Client: What are we starting from, and how does it sit?

Target, a bacterial Rrf2 family transcriptional regulator: MLLTRASEYALLSLDVIRNSNVPMGAEQLATDLCIPKSFLAKILQSLAKKGILESRKGAHGGFILAKTIENISVREVIVAAEGKAPAVFDCTSYVATCPNGAIGT

Starting binder, a 78-residue minibinder: SKEQRIKHLFQLLKLLKALAPKMTEQEKREFAVDIVSKIFRAAGGPSPSILREARRFLRKVPTEEQIESILAEADRLR

Predicted structure:
């Protein structure tokens, strides 16, 4: 399934959070990513509800990863951000050849 | 902005390395196709500079035929 903007922002937020030594709040994440805070706040709350993020309260509050990025599935992020599972691409096996992706240099 | 959109999309493509251990081959392909197609559209097409940067995340430089296939597949998935 194609990622929506909600899923894109969810994944981008995880990338910023995984590189942070401190819990990250919605305002700082929205500033760092240059995206609307209100939209991001809803996404972050959904990720916490699904156990992908952990919400921390208090003056040092914000979000941290509930598990390492390597243990977070893209599928669970998409479900949390969009409220539904992504469509499986293999039902279109007759689709033209896609580029073979090897990530890295 | 267009530049910010492209920056976000390359950040997502770079994140694929960290996500890949939990992904099937089909999921990796779908993710890469989605992100690369969005980069090409945001950039107004697959310019030489965009292809050079995307090469860091792909095994080889896509041919024009492969680029058209990526865009067509992305349109069907919309």
């Amino acid at each position: 399934m194609l990622l929506t903007r909600a899923s894109e922002y969810a994944l981008l937020s995880l990338d910023v959070i995984r590189n942070s030594n401190v819990p990250m709040g919605a305002e700082q994440l929205a500033t760092d990513l240059c995206i609307p805070k209100s939209f991001l706040a809803k996404i972050l709350q959904s990720l916490a509800k699904k156990g992908i993020l952990e919400s921390r309260k208090g003056a040092h509050g914000g979000f941290i990863l509930a598990k390492t990025i390597e243990n977070i599935s893209v599928r669970e992020v998409i479900v949390a951000a969009e409220g539904k599972a992504p469509a499986v691409f293999d039902c279109t096996s007759y689709v033209a050849t896609c580029p073979n992706g090897a990530i890295g240099t | 902005s267009k530049e910010q959109r492209i920056k976000h999309l390359f950040q997502l493509l770079k994140l694929l390395k960290a996500l890949a251990p939990k992904m099937t081959e089909q999921e990796k392909r779908e993710f890469a196709v989605d992100i690369v197609s969005k980069i090409f559209r945001a950039a107004g097409g697959p310019s030489p500079s965009i292809l050079r940067e995307a090469r860091r995340f792909l095994r080889k430089v896509p041919t024009e035929e492969q680029i058209e296939s990526i865009l067509a597949e992305a349109d069907r998935l919309r």

Consultant: All structures and outcomes here are computed, with nothing measured. The binder's first helix lies along the target's E8, L11, L12 and D15, reaching I69 and V74. Its second helix meets the target's N-terminal M1, L2 and L3.

Client: The first candidate has D to W at position 34 and R to I at position 56. D34 touches target L2 and hydrogen-bonds to the target's L3 backbone, near the like-charged E8; R56 grazes target G104. Would it lose grip?

Consultant: Yes, its predicted grip loosens greatly. W34 rests on target L3 and E8, I56 has no steady partner, and binder positions 34 and 38 both lose their bonds to the L3 backbone. Those bonds probably matter, though the mutations' effects can't be separated.

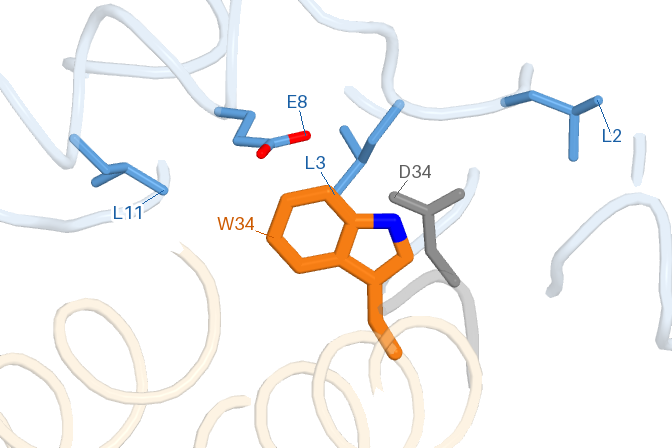
D to W at position 34 beside target L2, L3, E8 and L11, with the old side chain gray, the new one orange and the target blue. Here and below, any dashes link polar atoms that lie close in one sampled model; some don't hold up in repeat predictions, and the text doesn't count them.

Client: Take L to Y at position 15 with I to Y at position 35. L15 sits against target L11, D15 and R18, while I35 brushes target L3. Is the association less stable?

Consultant: Yes, it is predicted to be far less stable, and no reliable pose emerges. Either tyrosine might be too bulky.

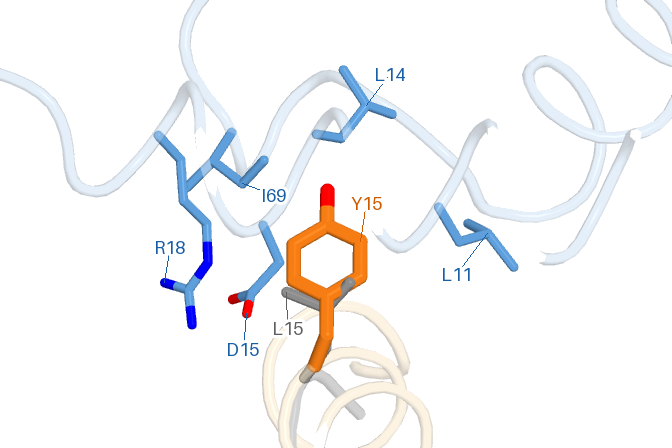
L to Y at position 15 with target L11, L14, D15, R18 and I69.

Client: What about Q to A at position 4 with E to D at position 73? Q4 touches target C34, and E73 skims target V95. Gain or loss?

Consultant: Seemingly a wash, as modelled. Neither new residue keeps a steady contact, and binder H8 gains packing against target L33. The old contacts look dispensable, so the starting design remains the running best.

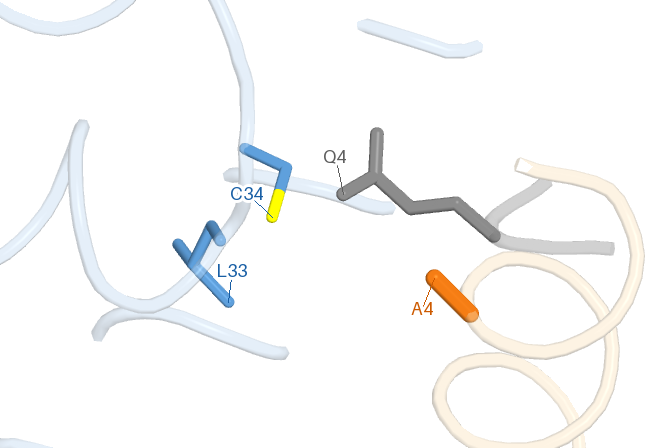
Q to A at position 4 near target L33 and C34.

Client: Binder M23 rests on target V74. With M to K at position 23, is binding going to be worse?

Consultant: Yes, it is predicted to be worse. K23 only grazes target S73, and binder K22 leaves target E70 and N71 as the pose moves. A charged tip probably suits the valine less than methionine does.

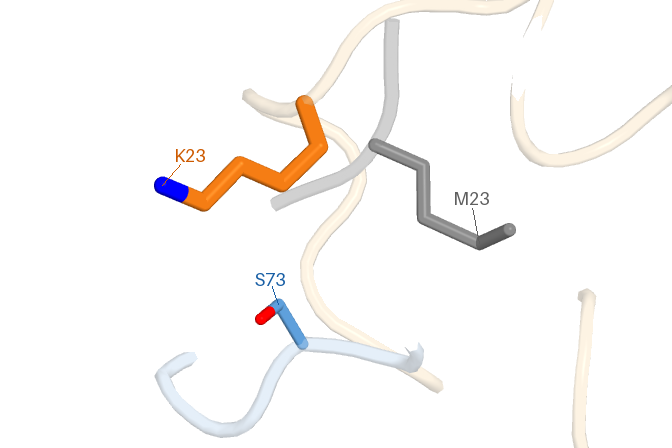
M to K at position 23 beside target S73.

Client: Binder R55 has no steady target contact. Would R to V at position 55 loosen the grip?

Consultant: No, the expected grip stays about the same. The pose shifts, but valine has no partner either, which probably explains the indifference.

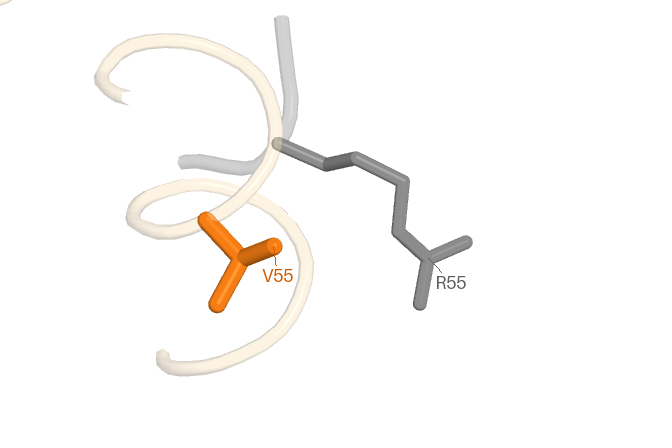
R to V at position 55, with no target residue close enough to draw.

Client: Binder K38 forms a salt bridge with target E8 and a hydrogen bond to the target's L3 backbone. Does K to T at position 38 destabilize the association?

Consultant: Yes, predicted stability falls sharply. T38 makes neither interaction, and binder F31 slips off target L11. Threonine apparently lacks the reach and positive charge this spot needs.

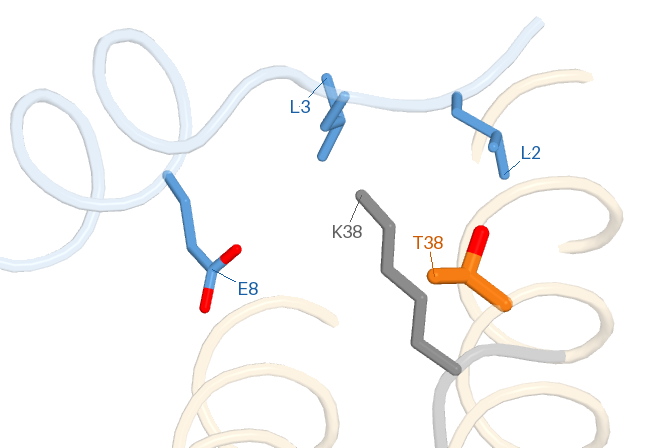
K to T at position 38 with target L2, L3 and E8.

Client: Is L to W at position 15, with R to I at position 59, a gain or a loss? L15 contacts target L11, D15 and R18, and R59 touches target A102.

Consultant: Seemingly a loss in predicted binding. W15 adds target L14, I69 and a hydrogen bond to the L11 backbone, while I59 has no steady contact. Binder L19 loses target I69, and binder F31 loses target L11. The large ring may displace its neighbors, although the mutation at 59 could also contribute.

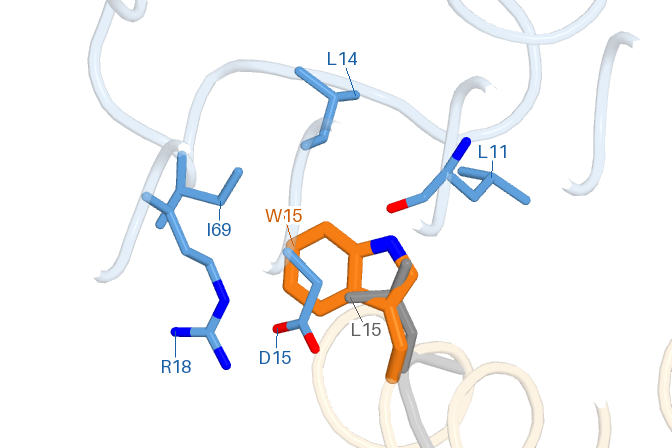
L to W at position 15 among target L11, L14, D15, R18 and I69.

Client: Binder L12 nestles against target E8, L11 and L12. Will L to F at position 12 bind worse?

Consultant: Yes, much worse by prediction. F12 trades target L12 for L3, and binder F31 moves from target L11 to I78. The site seems to fit leucine closely, with a rigid ring forcing a rearrangement.

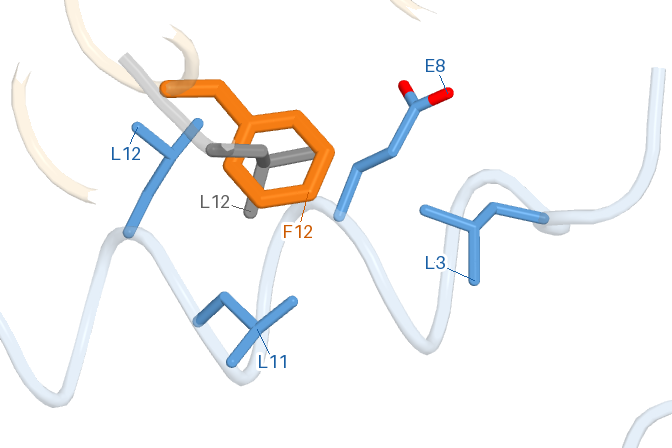
L to F at position 12 with target L3, E8, L11 and L12.

Client: Consider L to A at position 9 with L to F at position 58. L9 grazes target E8, and L58 has no steady target contact. Would grip suffer?

Consultant: Yes, the modelled grip loosens. Neither new residue engages the target, and binder R5 loses its salt bridge to target E8. The effect may be indirect, through packing within the binder.

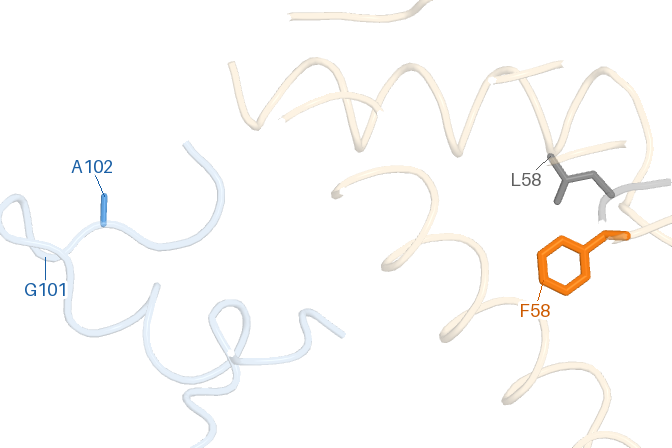
L to F at position 58 near target G101 and A102.

Client: Binder I35 only brushes target L3. Does I to D at position 35 make the association less stable?

Consultant: Yes, far less stable in the prediction, with no dependable pose. So light a contact doesn't explain that. Perhaps position 35 supports the binder's hydrophobic core, where a charge would be costly. The running best is still the starting design.

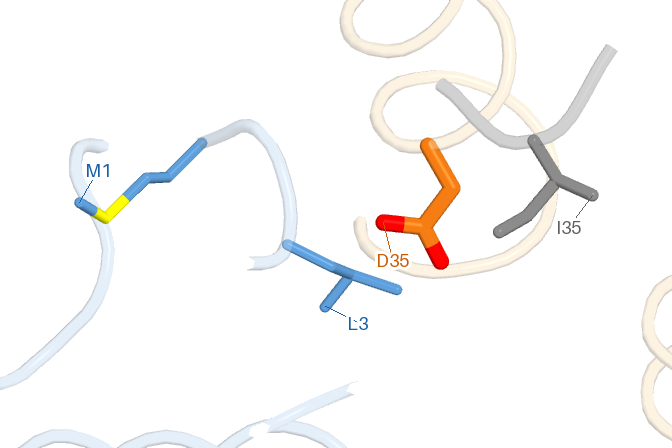
I to D at position 35, laid onto the earlier pose beside target M1 and L3.

Client: Next come R to Y at position 5 and H to Q at position 8. Binder R5 forms a salt bridge with target E8 but lies against the target's own R5. H8 touches target L12 and hydrogen-bonds to the target's L33 backbone. Gain or loss?

Consultant: Seemingly a large predicted gain, and this becomes the running best. Y5 lies against target R5 and E8 and hydrogen-bonds to E8, while Q8 preserves histidine's contacts. In the shifted pose, binder P21 meets target E70. Removing repulsion between the arginines is a plausible reason, but neither mutation can take sole credit.

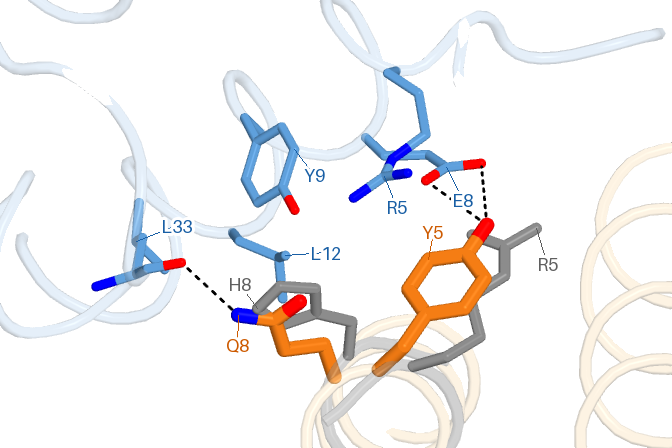
R to Y at position 5 and H to Q at position 8 with target R5, E8, Y9, L12 and L33.

Client: On that design, binder F57 has no steady target contact. Is F to I at position 57 going to bind worse?

Consultant: No, it is predicted to bind better, and it is carried forward as the running best. I57 has no steady target contact either, so the interface offers no explanation. It might sit better within the binder.

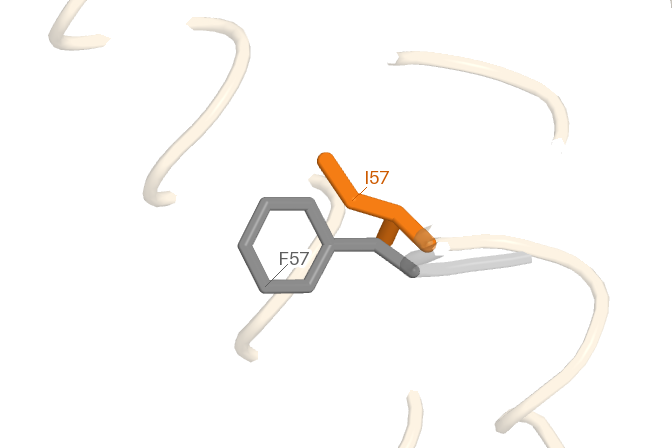
F to I at position 57, with no target residue within drawing range.

Client: Would L to N at position 9 with L to M at position 12 cost grip? Binder L9 skims target E8, and binder L12 contacts target E8, L11 and L12.

Consultant: Yes, the computed grip loosens greatly. M12 keeps leucine's partners, but N9 has none, and binder Y5 loses target R5 and E8. As with alanine at 9, position 5 is disturbed, suggesting that L9 braces this end of the helix. Both candidates carry a second mutation, so that is uncertain.

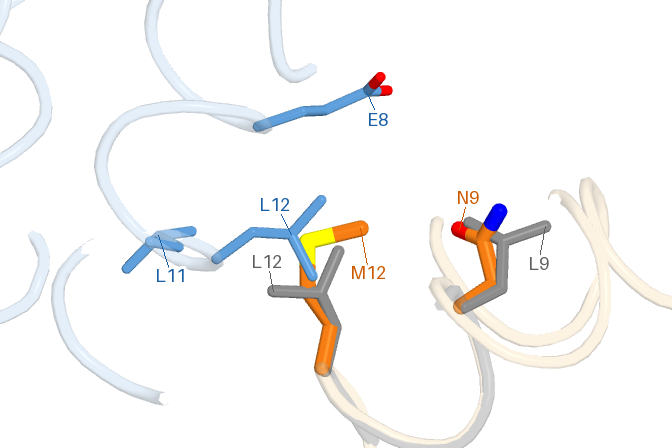
L to M at position 12 and L to N at position 9 with target E8, L11 and L12.

Client: Take L to I at position 19 with K to E at position 38. L19 lies on target I69 and V74, while K38 bonds to target E8 and the L3 backbone. Is the association less stable?

Consultant: Yes, it is expected to be far less stable, and no trustworthy pose appears. Glutamate would face the target's negative E8, and threonine has already suggested that lysine is needed here. Isoleucine's share is unknown.

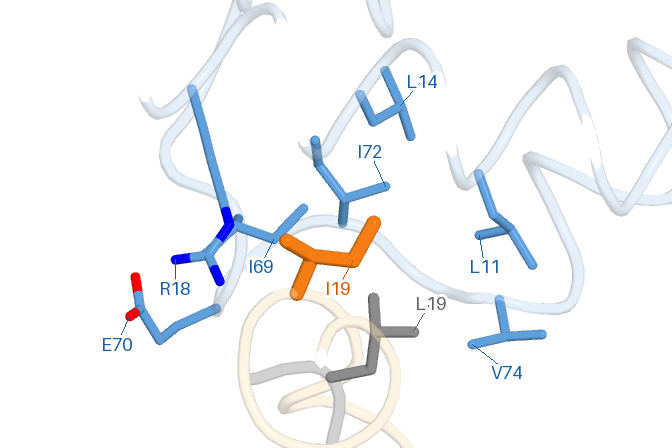
L to I at position 19, laid onto the earlier pose near target L11, R18, I69 and V74.

Client: How about K to R at position 7 with L to E at position 19? K7 has no steady target contact, and L19 covers target I69 and V74. Gain or loss?

Consultant: Seemingly a loss, as computed. R7 stays unengaged. E19 forms a salt bridge with target R18 but abandons I69 and V74, and binder A18 also leaves target I69. The new charge pair probably can't repay the lost hydrophobic packing, though this mutation isn't isolated.

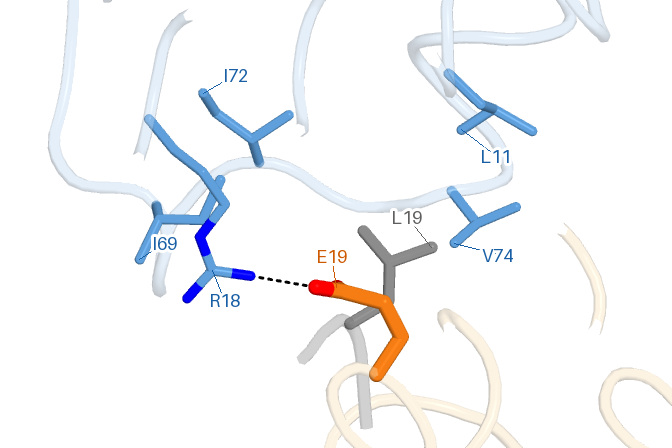
L to E at position 19 with target L11, R18, I69, I72 and V74.

Client: Binder E30 touches target M1 and hydrogen-bonds to its backbone. Will E to Q at position 30 bind worse?

Consultant: No, about equally in the prediction. Q30 keeps the packing without the hydrogen bond, so that bond seems to add little. The running best retains E30.

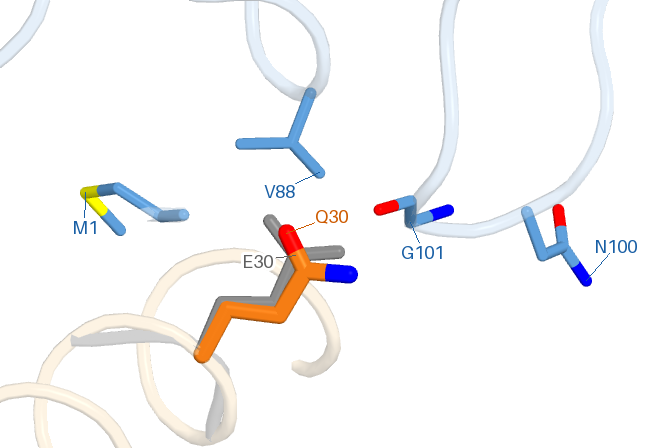
E to Q at position 30 near target M1, V88, N100 and G101.

Client: Binder P21 rests against target E70. Would P to K at position 21 weaken the grip?

Consultant: No, the predicted grip is about the same. K21 also touches target E70 but forms no salt bridge, which may be why its charge brings no benefit. P21 stays.

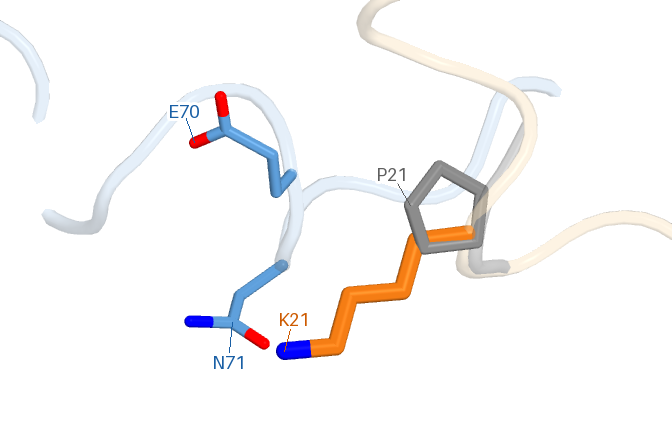
P to K at position 21 beside target E70 and N71.

Client: Which design is best overall?

Consultant: The one with R to Y at position 5, H to Q at position 8 and F to I at position 57. It is predicted to bind far better than the start, with a confidently modelled interface.

Its sequence: SKEQYIKQLFQLLKLLKALAPKMTEQEKREFAVDIVSKIFRAAGGPSPSILREARRILRKVPTEEQIESILAEADRLR

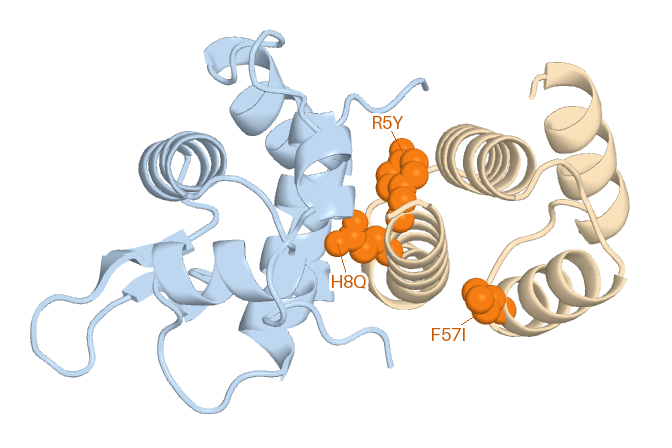
The whole final complex, with the target pale blue, the binder pale orange and the side chains that differ from the start as orange spheres.

Client: What does this target want from a binder?

Consultant: The predictions favor a hydrophobic strip along target L11, L12, I69 and V74, supplied by binder leucines at 12, 15 and 19, methionine at 23 and phenylalanine at 31. They favor a long, positive lysine at 38 for target E8 and, less certainly, aspartate at 34, both bonding to the target's L3 backbone. Near target R5, E8 and L33, they prefer the uncharged hydrogen-bonding pair Y5 and Q8.

Isoleucine is favored at binder positions 35 and 57, and probably leucine at 9, despite little or no target contact. Binder positions 4, 21, 30, 55 and 73 seem tolerant of the mutations tried. The predictions argue against a ring at 12, a charge at 23, an acid at 35 and removing the lysine at 38. From paired mutations, they also caution against large rings at 15 or 34 and an acid at 19.